# A nanobody against a Chloroflexota ferredoxin domain

The target, a (2Fe-2S) ferredoxin domain-containing protein from Chloroflexota: MTDETNEDLSEARAEAERRGVGDYGRHVFICTGPDCTTPEEGTAAWTRLKRAVGELNARDDEPPIYRTKVGCLRICESGPVAVVYPEGRWYAGLDPEALDRVIAEDLGEGRPVPEHLIGENPLSLED

The starting nanobody: QVQLQESGGGLVQPGGSLRLSCAASGTRVVLISAGWYRQAPGKERELVASIDLFDTTNYAESVEGRFTISRDNVKNTLYLQMNSLKPEDTAMYYCRDDIRESWGQGTQVTVSS

Computed backbone of the complex, before any changes:
Amino acid sequence: MTDETNEDLSEARAEAERRGVGDYGRHVFICTGPDCTTPEEGTAAWTRLKRAVGELNARDDEPPIYRTKVGCLRICESGPVAVVYPEGRWYAGLDPEALDRVIAEDLGEGRPVPEHLIGENPLSLED
Amino acid sequence: QVQLQESGGGLVQPGGSLRLSCAASGTRVVLISAGWYRQAPGKERELVASIDLFDTTNYAESVEGRFTISRDNVKNTLYLQMNSLKPEDTAMYYCRDDIRESWGQGTQVTVSS
């Protein structure tokens, strides 16, 4: 029964490969509501993040930044809320100006944006 | 750290054209909100044109219809096309990254006969 289960997943594996799963260096998740922020604010933040990440990834000289919108990051206060991995930097209050700073300074240059940082939990594989 | 370098200034006759460039360099740079400012001798620095991530532009009334701001995301370069230049446009022109609040060193534009 080995290949029937794998065949059922073969299209998903092909899509994951086409999307670059396994090849990106950082991953940003952003909560778009409705519990962390309004649907209007959440949609605007997602639209802005999508465009900015596309521009950050336009150059081939660094691993891509992956982006995902989510309905909930369990922080239901002062949204939009985002987290950047593997650094595990959690941000809140991401109005357009704050989001632009996170994009430019963290996603781009790898530096935290302390004014909007609400927590840190780096993830790493233990040897 | 982002650094900005302007170029393309010079001496031109009234009615002439110039194209200014602002090259942004640094680790993985994106110009999300940026603009051109100018400062004539004895005057305060003023906004000339701005552009955002979605290519939405704003212009000072004194230059609207004559100047065009644009950006090249692959080169991380901001441009200002200046047409129908007037003596009043004579100034040092500065590029600014609004997010990082950083400035270039400027390029001189002189419009005279």

The site spans two helical stretches of the target, Thr47 to Ala58 and Asp100 to Glu109, along with the loop and strand from Arg59 to Ile65. Residues are numbered sequentially along each chain, so the nanobody's numbers follow no antibody scheme.

All structures and binding effects here are model predictions, and experiments might show otherwise. Each step mutates the template, meaning the best design so far, and is compared with it.

## The polar contacts and the CDR3 side

Q: In step 1, is the predicted effect of Arg28Asn on affinity positive, negative, or null?

A: Negative. Arg28, in the binder's CDR1, hydrogen-bonds to the target's Asn57 and to the backbone of Leu56 and Pro63. It also forms a salt bridge with Glu62 and lies against Leu56, Ile65 and Gly108. Asparagine only rests against Glu62 and Gly108, probably because it lacks the reach and charge to maintain that network. The template keeps Arg28.

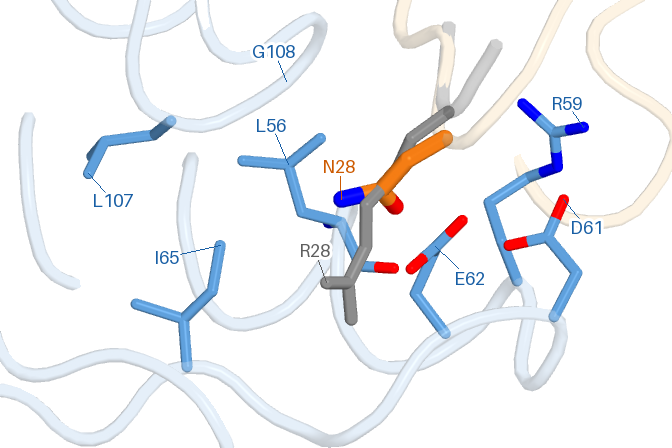
Arg28Asn near the target's Leu56, Glu62, Ile65 and Gly108, with the old side chain in gray, the new one in orange and target residues in blue. The close-ups each come from a single predicted structure, whose polar contacts are dashed; the text follows the consensus of the predictions, so the two can differ.

Q: For step 2, characterise the modelled effect of Asp55Trp on binding.

A: Unfavourable: binding is predicted to suffer. Asp55, in CDR2, forms a salt bridge with the target's Arg51, whereas tryptophan finds no lasting contact. The binder's Arg28 also trades its hydrogen bonds to the target's Leu56 and Asn57 for one to the Glu62 backbone. The binder's Arg71 no longer sits close to the like charge of Arg51, but that relief apparently does not compensate. Asp55 stays.

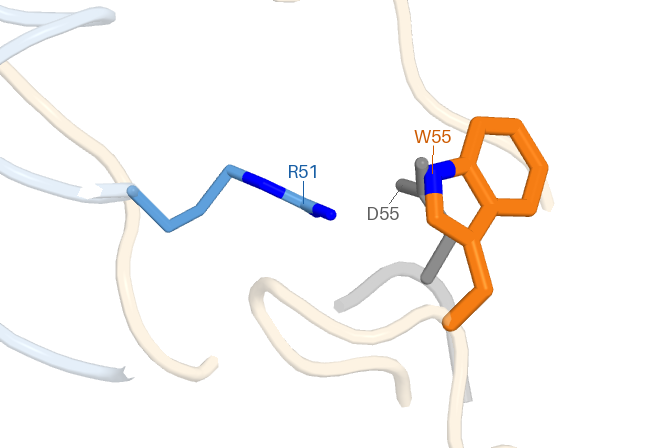
Asp55Trp beside the target's Arg51.

Q: Does Ile99Asp, in step 3, favour or disfavour predicted binding?

A: It strongly disfavours it. Ile99, in CDR3, rests against the target's Asp100 and Arg101. The variant cannot be placed reliably on the target, so its contacts are unknown. Aspartate might seem a good partner for Arg101, but it removes a nonpolar surface and would put a negative charge near Asp100, either of which could explain the loss. The mutation is dropped.

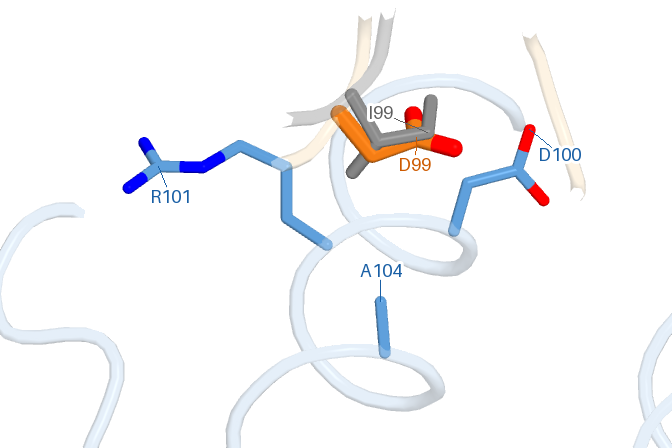
Ile99Asp with the target's Asp100, Arg101 and Ala104.

Q: Is the step 4 variant, Arg28Asn with Val29Ser, expected to hold the target more tightly?

A: Seemingly not; its predicted grip loosens greatly, and no dependable binding mode emerges. Arg28's network around the target's Leu56 and Glu62 is given up again, while its CDR1 neighbour Val29 has no stable contact to lose. Since Arg28Asn alone costs less, serine probably adds to the damage, perhaps by making the loop more flexible. Neither mutation is kept.

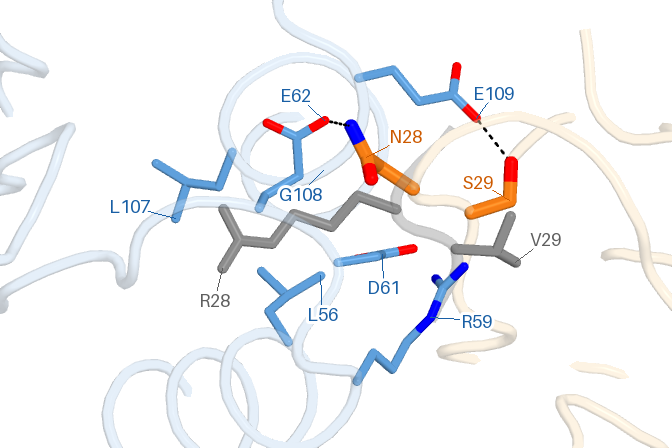
Arg28Asn and Val29Ser, with the target's Leu56, Arg59, Glu62 and Gly108.

Q: Step 5 combines Arg28Val and Arg100Phe. Is predicted binding stronger or weaker?

A: Much weaker. The binder's Arg100, in CDR3, forms a salt bridge with the target's Glu109 and a hydrogen bond to the Ala104 backbone. Neither valine nor phenylalanine can supply the polar side-chain contacts of the arginine it replaces. The variant's position on the target is uncertain, and the blame cannot be divided between the mutations. Both arginines stay.

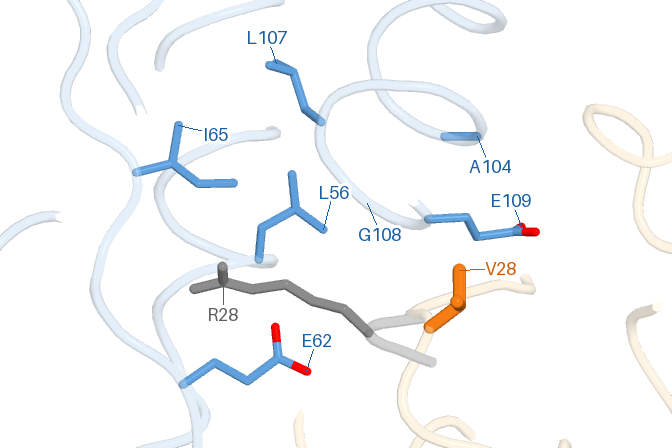
Arg28Val near the target's Leu56, Glu62 and Ile65, with the variant laid onto the template's pose.

## CDR2 along the Arg51 helix

Q: In step 6, is the computed effect of Leu53Ile with Arg100Thr positive, negative, or null?

A: Strongly negative. Leu53, in CDR2, lies along the target's Arg48, Arg51 and Ala52, and its backbone hydrogen-bonds to Arg51. Isoleucine is similarly sized and nonpolar, whereas threonine at binder position 100 is short and uncharged and cannot form the salt bridge with the target's Glu109. No trustworthy complex is obtained, and this pair alone cannot show which change is responsible. The template is unchanged.

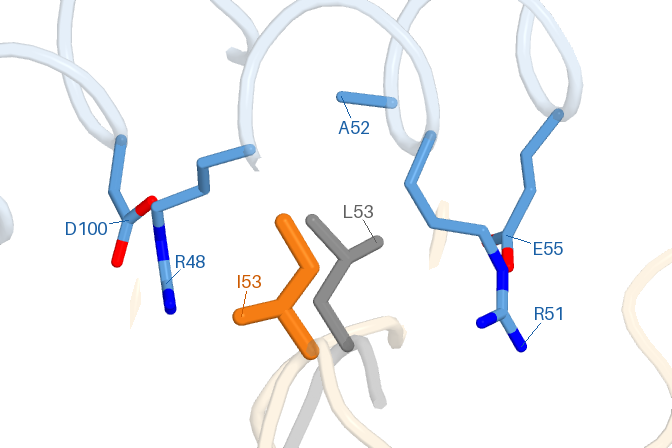
Leu53Ile near the target's Arg48, Arg51 and Ala52, with the variant laid onto the template's pose.

Q: For step 7, characterise the predicted effect of Leu53Ile alone.

A: Neutral: modelled binding is about the same. Isoleucine keeps the backbone hydrogen bond to the target's Arg51 and still touches Arg51 and Ala52, exchanging contact with Arg48 for Glu55. This tolerance points to Arg100Thr as the likely source of the loss in step 6. With no gain from the swap, the template keeps Leu53.

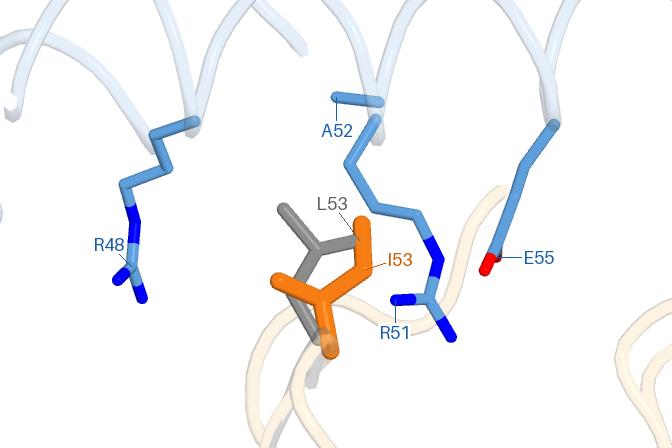
Leu53Ile alongside the target's Arg48, Arg51, Ala52 and Glu55.

## The surface between the helices and its edges

Q: Does step 8, Val30Ile with Ile99Val, favour or disfavour binding in the model?

A: It favours binding. Val30, in CDR1, touches only the target's Leu56. Isoleucine, one carbon larger, also reaches Ala52 and Ala104, bridging nonpolar residues on both helices. In CDR3, Val99 preserves the contacts Ile99 makes with the target's Asp100 and Arg101. The added packing suggests position 30 as the source of the gain, though a paired change cannot establish that. Both mutations enter the template.

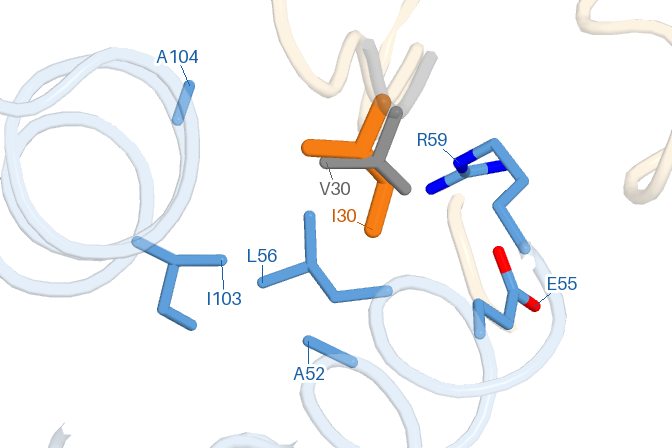
Val30Ile among the target's Ala52, Leu56, Ile103 and Ala104.

Q: Is the step 9 variant, Ile30Leu with Leu53Arg, predicted to hold on more tightly?

A: Seemingly not; its modelled grip is far looser, and it has no convincing placement. Leucine branches differently from Ile30 and may fit less well against the target's Ala52, Leu56 and Ala104. Arginine at binder position 53 would bring positive charge next to the target's Arg48 and Arg51. Either could be harmful, and neither is carried forward.

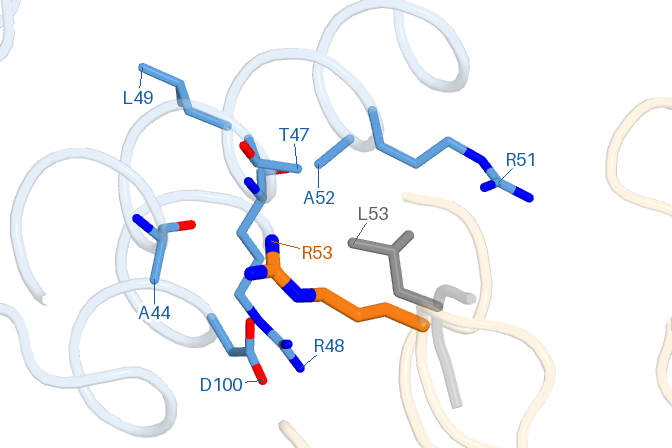
Leu53Arg near the target's Arg48, Arg51 and Ala52, with the variant laid onto the template's pose.

Q: Step 10 makes Thr27Val. Is binding expected to be stronger or weaker?

A: Much weaker. Thr27, in CDR1, only grazes the target's Glu62, Gly108 and Glu109, yet replacing its hydroxyl with a methyl group leaves the complex poorly defined. Such light contacts do not explain so large an effect. The hydroxyl may support the loop's shape or suit the acidic surroundings. Thr27 stays.

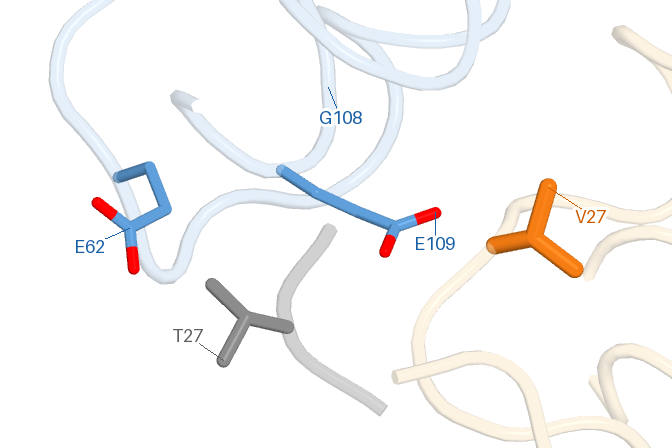
Thr27Val near the target's Glu62, Gly108 and Glu109, with the variant laid onto the template's pose.

Q: In step 11, is the predicted effect of Ile32Asn on affinity positive, negative, or null?

A: Strongly negative. Ile32, in CDR1, sits against the target's Asp100 and Ile103, and the asparagine variant does not settle into a credible complex. A polar amide is probably a poor substitute for a hydrocarbon side chain against Ile103, since burying it would cost hydrogen bonds to water. The template keeps Ile32.

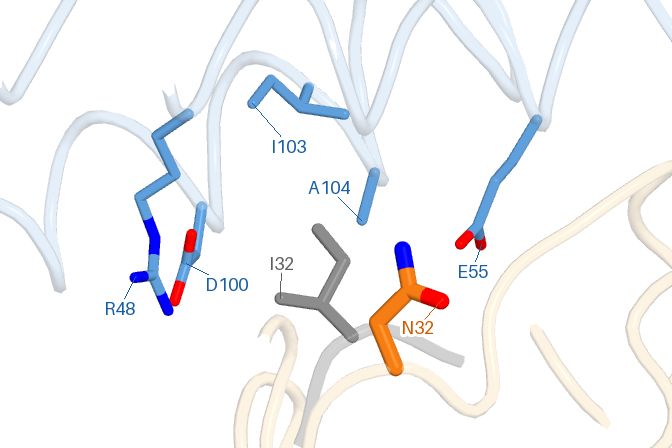
Ile32Asn near the target's Asp100, Ile103 and Ala104, with the variant laid onto the template's pose.

Q: For step 12, characterise the computed effect of Leu53Ile now that the template carries Ile30 and Val99.

A: Neutral: predicted binding is essentially unaltered. Isoleucine retains Leu53's contacts with the target's Arg48, Arg51 and Ala52, including the backbone hydrogen bond, and adds a touch on Glu55. An extra contact need not bring an extra benefit. Leu53 remains.

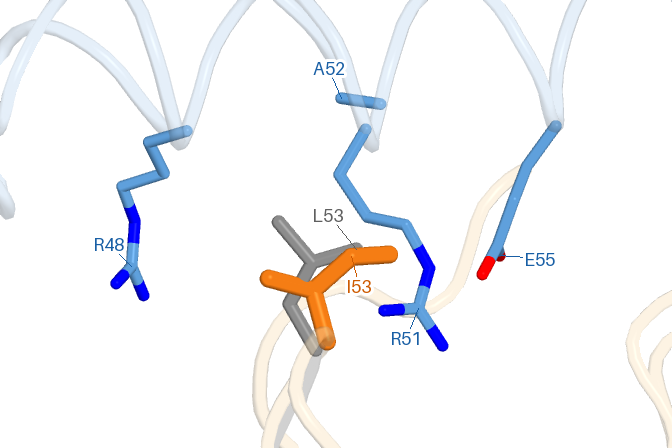
Leu53Ile against the target's Arg48, Arg51, Ala52 and Glu55.

Q: Does the reversion Ile30Val, in step 13, favour or disfavour predicted binding?

A: It disfavours it. Valine keeps the contact with the target's Leu56 but falls short of Ala52 and Ala104. Because the binder's Val99 is still present, this comparison isolates position 30 and supports the inference that Ile30 helps by spanning the two helices. Ile30 stays.

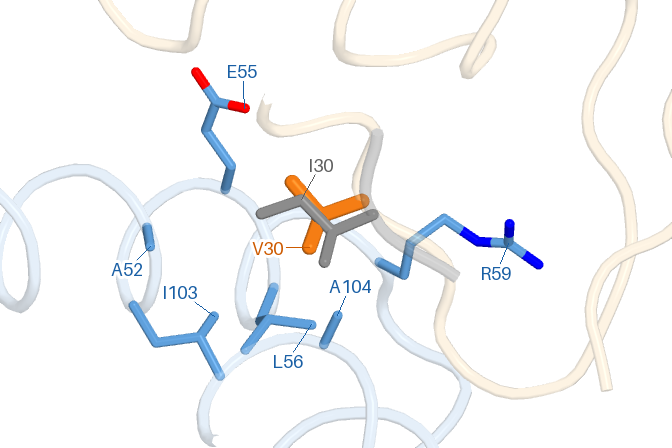
Ile30Val with the target's Ala52, Leu56 and Ala104.

## The CDR1 backbone and the helix-facing side chains

Q: Is the Val29Pro variant of step 14 expected to hold the target more tightly?

A: Seemingly yes. In the current template, Val29's backbone hydrogen-bonds to the target's Arg59. Proline makes no persistent target contact, although the binder's framework residue Val2 now touches the target's Glu109. These changes do not clearly explain the gain. Proline restricts the backbone and may hold CDR1 in a suitable shape, which would also fit the apparent cost of the more flexible serine in step 4. Pro29 joins the template.

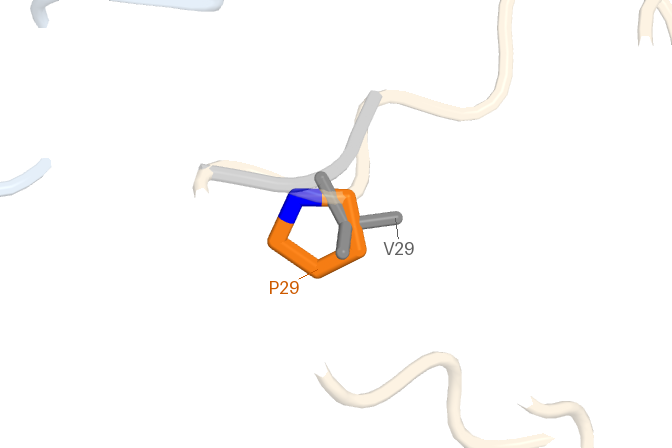
Val29Pro, with no target residue close enough to be drawn.

Q: Step 15 pairs Ile32Leu with Leu53Ile. Is modelled binding stronger or weaker?

A: Much weaker. Ile53 makes the same contacts as Leu53, and Leu32 adds the target's Ala104 to its contacts with Asp100 and Ile103. However, the binder's Ile30 loses the target's Ala52 and Ala104 and touches Glu55 instead, while Arg28 loses its hydrogen bond to the target's Asn57. As Leu53Ile is neutral in earlier templates, Leu32 is the likelier cause, perhaps because it displaces Ile30. Neither mutation is kept.

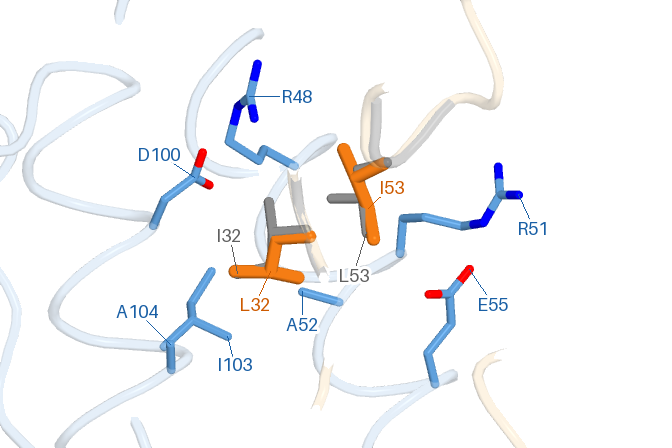
Leu53Ile and Ile32Leu, with the target's Arg51, Ala52, Asp100, Ile103 and Ala104.

Q: In step 16, is the predicted effect of Leu53Phe with Phe54Tyr positive, negative, or null?

A: Strongly negative. Phe53 keeps leucine's contacts and adds the target's Glu55. Next door in CDR2, Phe54 lies against the target's Thr47, Arg48 and Arg51, but tyrosine retains only Arg51. The salt bridge from the binder's framework Arg71 to Glu55 also disappears. The added bulk may shift CDR2 on the helix, though neither mutation can be singled out. The template stands.

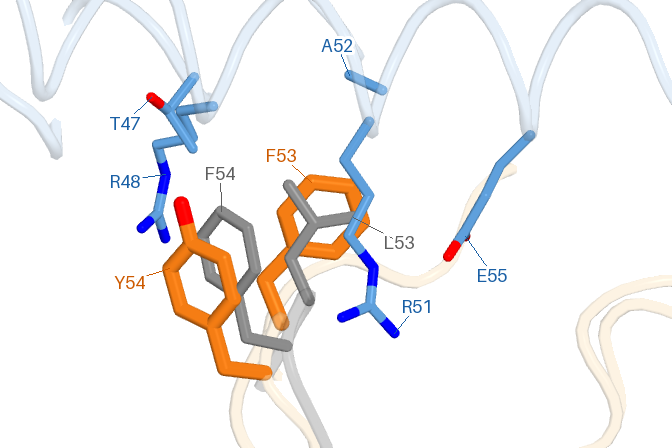
Leu53Phe and Phe54Tyr along the target's Thr47, Arg48, Arg51, Ala52 and Glu55.

Q: For step 17, characterise the expected effect of Leu53Ile in the template containing Pro29.

A: Neutral: predicted binding is about equal. Isoleucine preserves leucine's contacts and adds the target's Glu55, while the binder's Ile32 picks up the target's Ala104. This is the same template as in step 15, which strengthens the case against Ile32Leu there. Leu53 is retained.

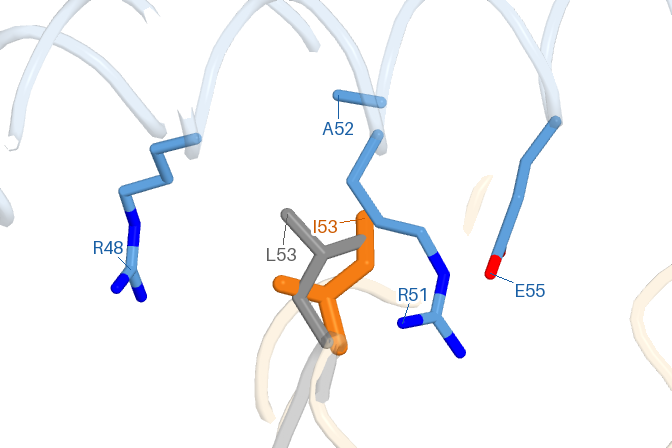
Leu53Ile beside the target's Arg48, Arg51, Ala52 and Glu55.

## The whole interface

The best design comes from step 14 and carries Val29Pro, Val30Ile and Ile99Val. It is predicted to bind far better than the starting nanobody, and its interface is modelled with confidence.

Its sequence: QVQLQESGGGLVQPGGSLRLSCAASGTRPILISAGWYRQAPGKERELVASIDLFDTTNYAESVEGRFTISRDNVKNTLYLQMNSLKPEDTAMYYCRDDVRESWGQGTQVTVSS

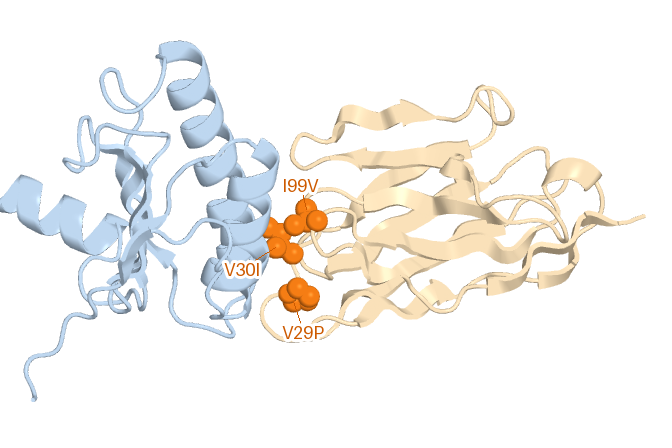
The final complex, with the target in pale blue, the binder in pale orange and the side chains that differ from the start as orange spheres.

The predictions favour a binder with a closely fitted nonpolar centre. Isoleucine at position 30 spans the target's Ala52, Leu56 and Ala104, and isoleucine at 32 covers the target's Asp100 and Ile103. Leucine or isoleucine at 53 and phenylalanine at 54 lie along the Arg51 helix. A branched nonpolar residue at 99 meets the target's Asp100 and Arg101. Within CDR1, threonine is favoured at 27 and proline at 29, possibly for the loop's shape.

Around that centre, the predictions favour keeping the charged side chains. The binder's Arg28 reaches the target's Asn57 and the backbone of Leu56 and Pro63. Its Asp55 pairs with the target's Arg51, and its Arg100 with Glu109. The framework Arg71 also pairs with the target's Glu55, though it is never mutated.

The predictions argue against shortening or neutralising Arg28 or Arg100, replacing Asp55 with tryptophan, placing asparagine at 32 or aspartate at 99, and enlarging 53 and 54 together. Even conservative swaps call for care: valine at 27 or 30, and probably leucine at 32, all weaken predicted binding.